# Fitting a minibinder to a DUF3168 protein from Halomonas

The surface covered by the binder consisted of one face of a helix and the neighbouring β-strands, where aromatic side chains lay among charged ones. It belonged to a DUF3168 domain-containing protein from Halomonas, possibly represented here by a single domain.

Target sequence: MITDFYYICSQSSELQALLNDSNNDIKIFPILAPQGTGYPYIKYQTISVTTYSLLAHDDVADQVRVQVDIFAKKYSDTTSIAKEIRKTFKDLAKVEFRFEDFDNTALVYRYSLEIQFIQDVDFT

Starting binder, 89 residues: NKFYEEIAEEIIEKLVDDIPDLDAEEIVDFIYEQLKDEGFSEEELEYVFKSMAKELIKYPQYKKKKNFVEHMFEDLFEEYKEKVKKANQ

All structures were modelled, and the effect of each change was inferred from those models rather than measured. Each step was made on, and compared with, the best design so far, called the template. The binder met the target through helices 2 and 4 and the loops preceding them.

## Step 1: P20W

P20W was predicted to impair binding. In its loop, binder Pro20 had rested on target Phe97, with a backbone hydrogen bond to target Tyr111. Tryptophan reached target Phe97 and Glu100 but lost that bond, while binder Lys65 lost its bond to the Glu100 backbone. The compact proline probably positioned the loop better.

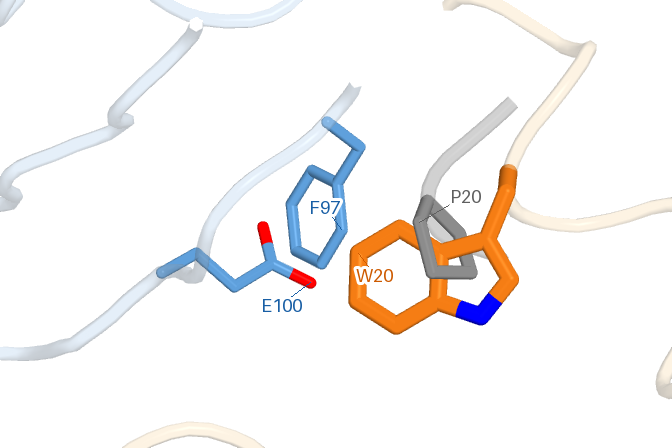
P20W near target Phe97 and Glu100; in close-ups, old side chains are gray, new ones orange and target residues blue. Only one of the repeated predictions is pictured each time, with dashes for its possible hydrogen bonds; only those that persist from model to model count as bonds in the text.

## Step 2: K65I and L76I

Together, K65I and L76I were predicted to destabilize the complex severely. Binder Lys65, in a loop, had hydrogen-bonded to the target Glu100 backbone, and binder Leu76, in helix 4, had leaned on target Tyr75. Isoleucine's side chain cannot hydrogen-bond and branches earlier than leucine's, but no reliable arrangement emerged, and neither change could be singled out.

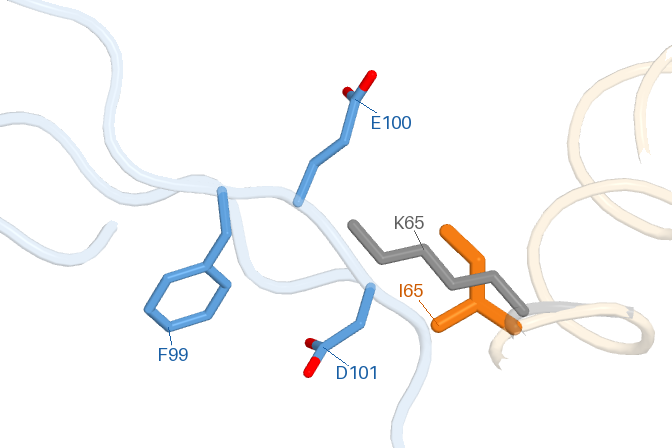
K65I, overlaid on the earlier pose, near target Phe99, Glu100 and Asp101.

## Step 3: D23L and A24N

The predicted effect of D23L with A24N was strongly negative. Binder Asp23, in a loop, had contacted target Thr79 and formed a salt bridge with Lys83. Binder Ala24, in helix 2, had nestled against target Tyr75 and Ser76, its backbone bonded to Thr79. Crowding was a possible cause, although the model could not place this variant with confidence.

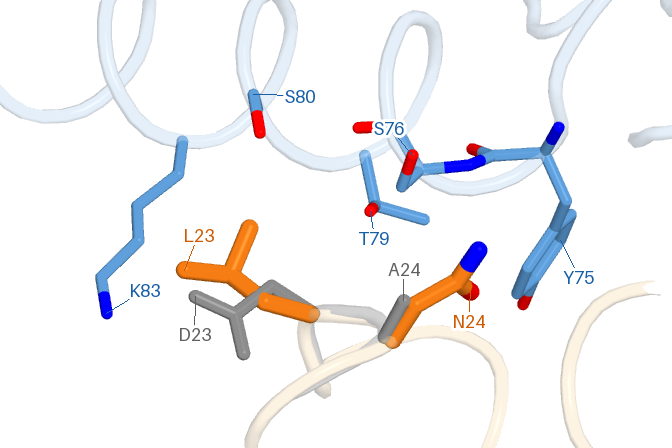
D23L and A24N, overlaid on the earlier pose, near target Tyr75, Ser76, Thr79 and Lys83.

## Step 4: E79I

E79I left predicted binding essentially unchanged and was not kept. Binder Glu79, in helix 4, had hydrogen-bonded to target Ser76, which isoleucine only grazed. The bond apparently contributed little.

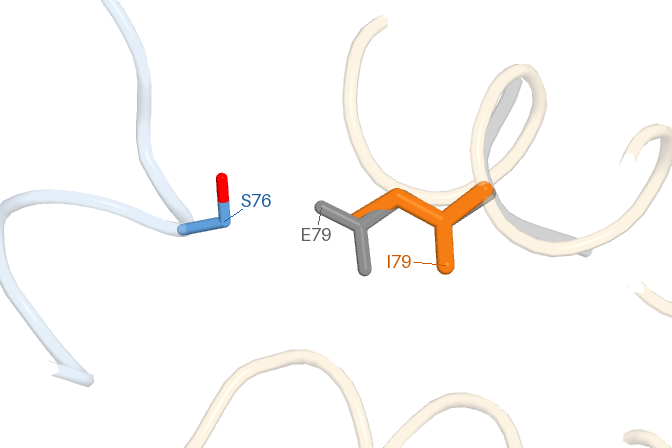
E79I beside target Ser76.

## Step 5: D23N

D23N was predicted to destabilize the complex. The neutral amide still touched target Thr79 but lost both the salt bridge and the packing that aspartate had made with target Lys83. Either loss could have mattered.

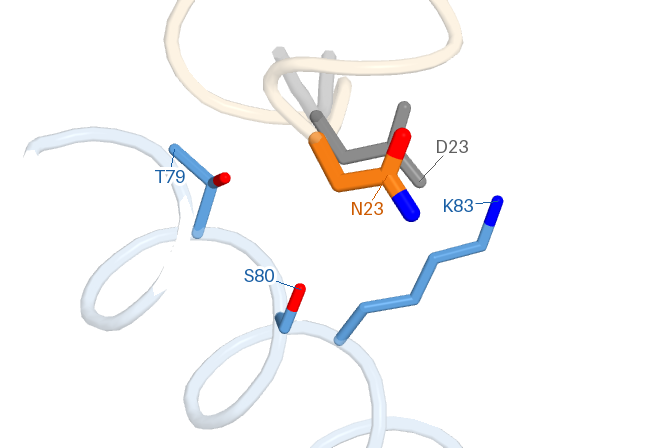
D23N near target Thr79, Ser80 and Lys83.

## Step 6: D23T

D23T was predicted to improve binding and became the template. Threonine also gave up the salt bridge, yet unlike asparagine it stayed against both target Thr79 and Lys83. This suggested that fit mattered more than charge, with the short, branched side chain perhaps suiting the hydrocarbon stretch of the lysine.

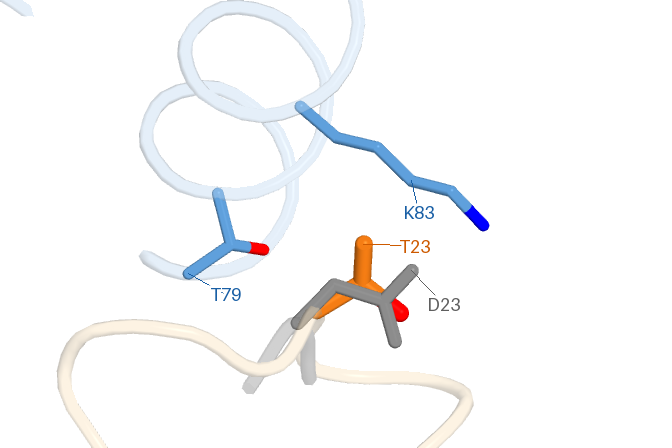
D23T beside target Thr79 and Lys83.

## Step 7: M72F

For M72F, the predicted effect was large and negative. Phenylalanine preserved this helix 4 position's packing on target Tyr75 and its backbone bond to target Tyr109. However, binder Ala24 and Leu76 lost contact with Tyr75, and binder Glu26 lost its salt bridge to target Lys83. The rigid ring may have displaced neighbours that flexible methionine had accommodated.

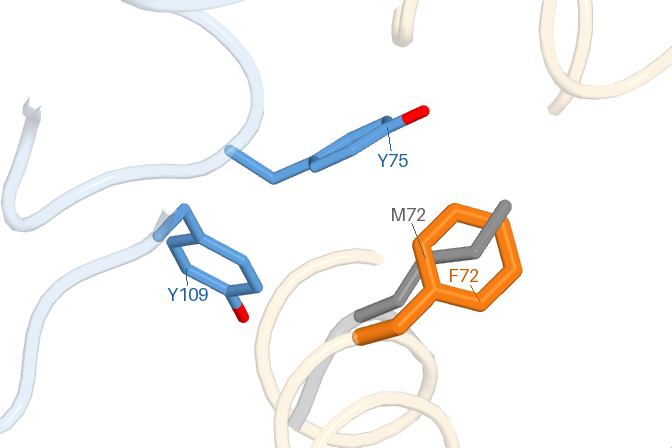
M72F beside target Tyr75 and Tyr109.

## Step 8: D75Y

D75Y was predicted to impair binding sharply. From helix 4, binder Asp75 had packed against target Tyr75 and Tyr109, hydrogen-bonding to the backbone of the first and to the second as well. The binder now sat differently, its new tyrosine against target Phe102 and Asn104. A bulky ring probably could not reproduce the small carboxylate's bonds.

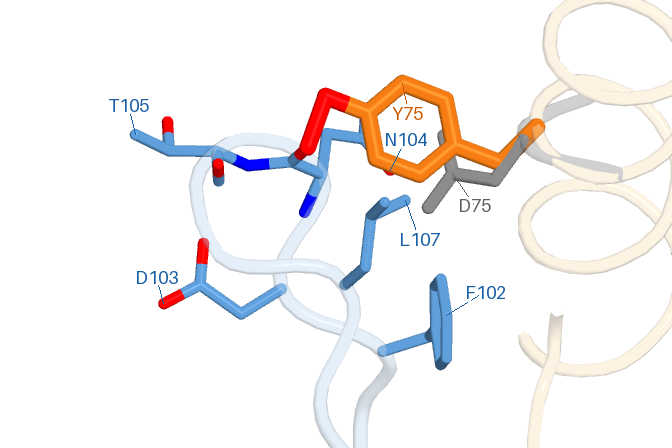
D75Y near target Phe102, Asn104 and Leu107, with the old binder overlaid on the new pose.

## Step 9: F68Y

Although it added only a hydroxyl, F68Y was predicted to destabilize the complex greatly. Binder Phe68, in helix 4, had been surrounded by target Tyr75, Glu100, Asp101, Phe102 and Tyr109. Tyrosine gained a hydrogen bond to Glu100 but lost contact with Tyr75. New contacts from binder Ile27 to Tyr75 and binder Tyr62 to Glu100 did not compensate. The hydroxyl may have shifted the ring from its best seat.

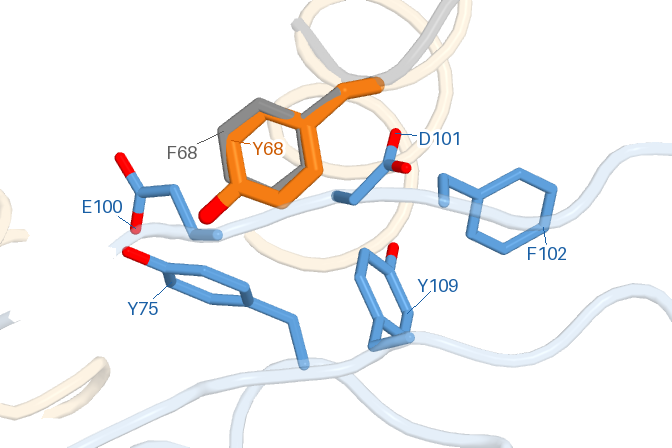
F68Y among target Tyr75, Glu100, Asp101, Phe102 and Tyr109.

## Step 10: D75W

The predicted effect of D75W was strongly negative. The binder changed orientation, and tryptophan lay on target Phe102 without aspartate's bonds to target Tyr75 and Tyr109. As in step 8, an aromatic ring seemed a poor substitute for a small hydrogen-bond acceptor.

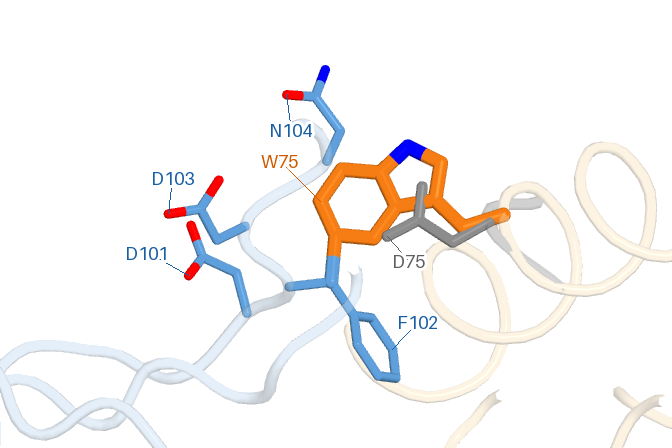
D75W near target Asp101, Phe102 and Asn104, with the old binder overlaid on the new pose.

## Step 11: N67V

N67V was predicted to be about neutral, so the template stayed. Binder Asn67, in helix 4, had both touched and hydrogen-bonded to target Asn104, in a loop. Valine kept only the packing, suggesting that the bond was dispensable.

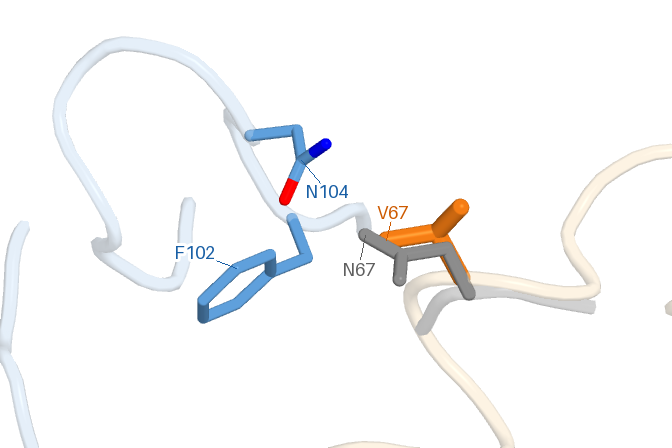
N67V near target Phe102 and Asn104.

## Step 12: E79R

E79R was predicted to impair binding severely. The hydrogen bond to target Ser76 disappeared, and arginine met target Leu107 in a different binding arrangement. Since isoleucine had been tolerated, arginine's length or positive charge was a likelier cause than the missing bond.

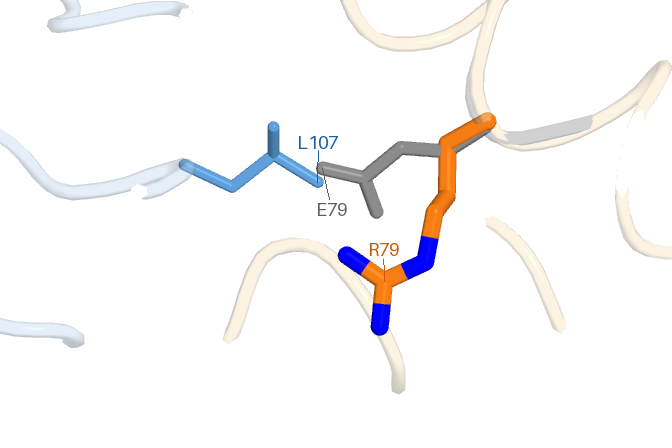
E79R beside target Leu107, with the old binder overlaid on the new pose.

## Step 13: E26N

E26N had no appreciable predicted effect and was set aside. Binder Glu26, in helix 2, had formed a salt bridge with target Lys83, whereas asparagine made no lasting contact. Exposed charge pairs often contribute little because water competes for both partners, which may have applied here.

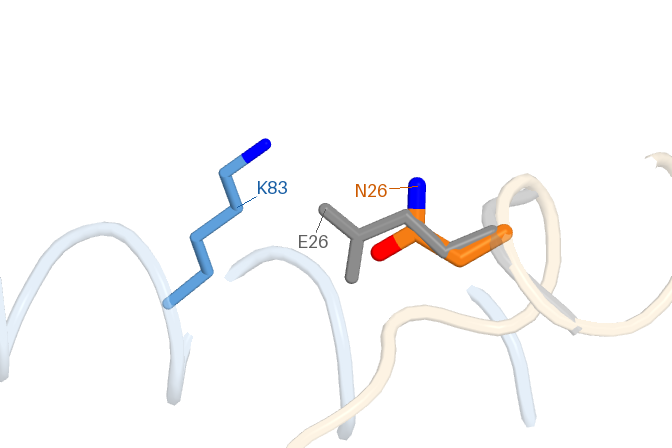
E26N near target Lys83.

## Step 14: T23W

A large predicted destabilization followed T23W. Tryptophan kept threonine's contact with target Lys83 but lost target Thr79, and binder Leu76 came away from target Tyr75. The indole was probably too large to settle against the target helix.

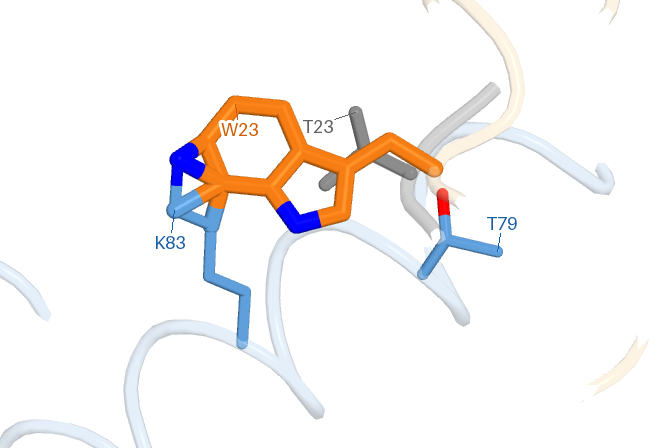
T23W near target Thr79 and Lys83.

## Step 15: D21Y

D21Y was predicted to stabilize the complex and was carried forward. Binder Asp21, in the loop, had formed a salt bridge with target Arg86. Tyrosine instead packed against both Arg86 and target Phe97, spanning helix and strand. Aromatic rings pair well with arginine's flat charged group and with other rings, which plausibly outweighed the lost salt bridge.

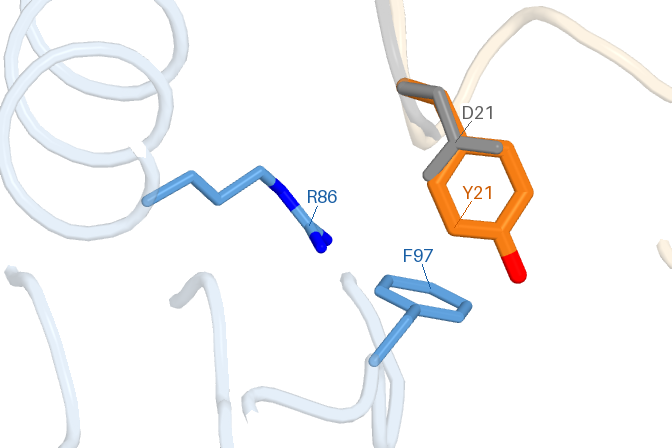
D21Y beside target Arg86 and Phe97.

## Step 16: N67S and V69A

The predicted effect of N67S with V69A was positive, and both entered the template. In helix 4, serine preserved asparagine's hydrogen bond to target Asn104, while position 69 had no persistent target contact before or after. Binder Ile27 gained contact with target Tyr75, and binder Tyr62 packed against and hydrogen-bonded to target Glu100.

The smaller side chains may have let the binder settle closer, but neither could be credited alone. Similar contacts had appeared in step 9, so they did not guarantee a gain.

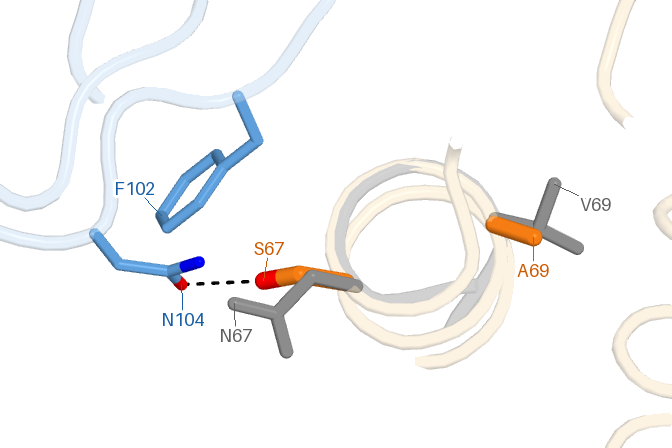
N67S and V69A, with target Phe102 and Asn104.

## Step 17: K63R and Y80F

Predicted binding hardly moved with K63R and Y80F, and neither was retained. Binder positions 63, in a loop, and 80, in helix 4, had no sustained target contact in either form, consistent with tolerance of these conservative changes.

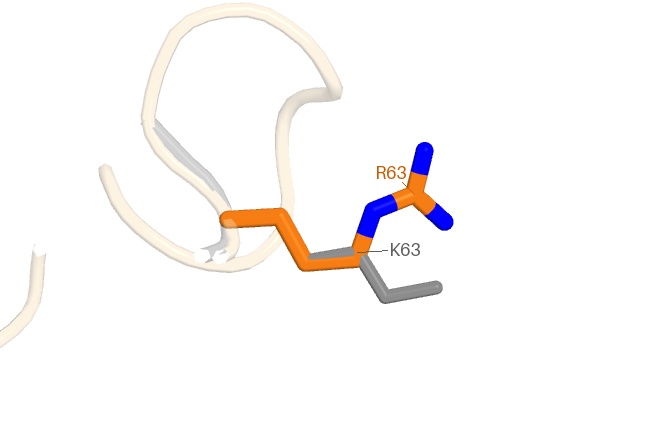
K63R, with no target residue close enough to draw.

## Step 18: D75Y

On the updated template, D75Y was again predicted to impair binding greatly. This time no dependable arrangement was found. The intervening changes had apparently not relieved the need for binder Asp75 and its bonds to target Tyr75 and Tyr109.

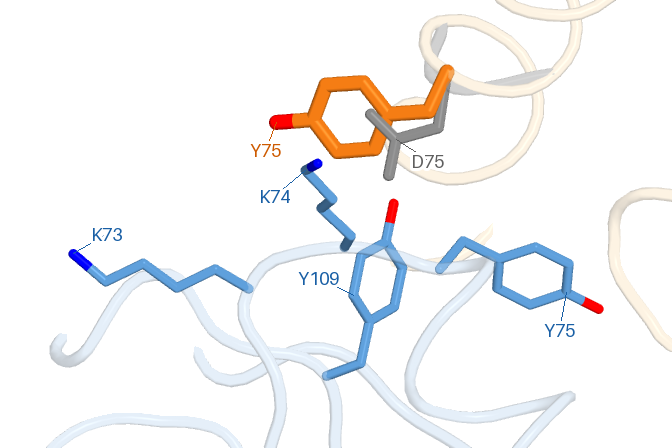
D75Y, overlaid on the earlier pose, near target Lys73, Lys74, Tyr75 and Tyr109.

## Step 19: E74K and E79I

E74K with E79I was predicted to leave stability much the same, and the template stood. In helix 4, binder position 74 made no regular target contact with either charge. Binder Glu79 by now only brushed target Ser76, as did isoleucine, so little was at stake.

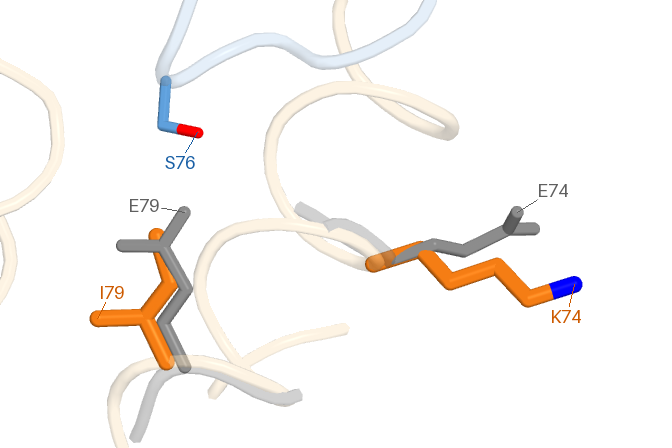
E74K and E79I, with target Ser76.

## The resulting design

The best design was that of step 16, carrying D21Y, D23T, N67S and V69A. Its interface was modelled with confidence, and its predicted binding was far better than that of the starting design.

Final sequence: NKFYEEIAEEIIEKLVDDIPYLTAEEIVDFIYEQLKDEGFSEEELEYVFKSMAKELIKYPQYKKKKSFAEHMFEDLFEEYKEKVKKANQ

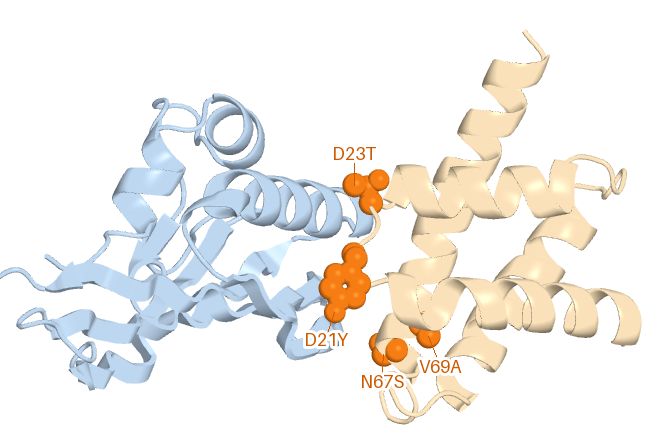
The final complex, with the target pale blue, the binder pale orange and side chains differing from the start as orange spheres.

## What the target wants from a binder

The predictions favored a close fit around target Tyr75, Phe102 and Tyr109. On the binder, this meant an unsubstituted phenyl ring at 68, flexible methionine at 72 and a small hydrogen-bonding carboxylate at 75. Binder Ala24, Lys65, His71 and Leu76 also contacted the target, but were never tested individually.

In the binder loop, the models preferred proline at 20, tyrosine at 21 against target Arg86 and Phe97, and compact threonine at 23 against target Thr79 and Lys83. Serine at 67 and alanine at 69 were favored as a pair. Salt bridges from positions 21, 23 and 26 appeared replaceable, as did the hydrogen bonds from 67 and 79.

The predictions argued against tryptophan at binder positions 20 and 23, asparagine at 23, tyrosine at 68, phenylalanine at 72, large aromatics at 75 and arginine at 79. Added bulk was favored only at position 21, where a ring could rest on two target side chains.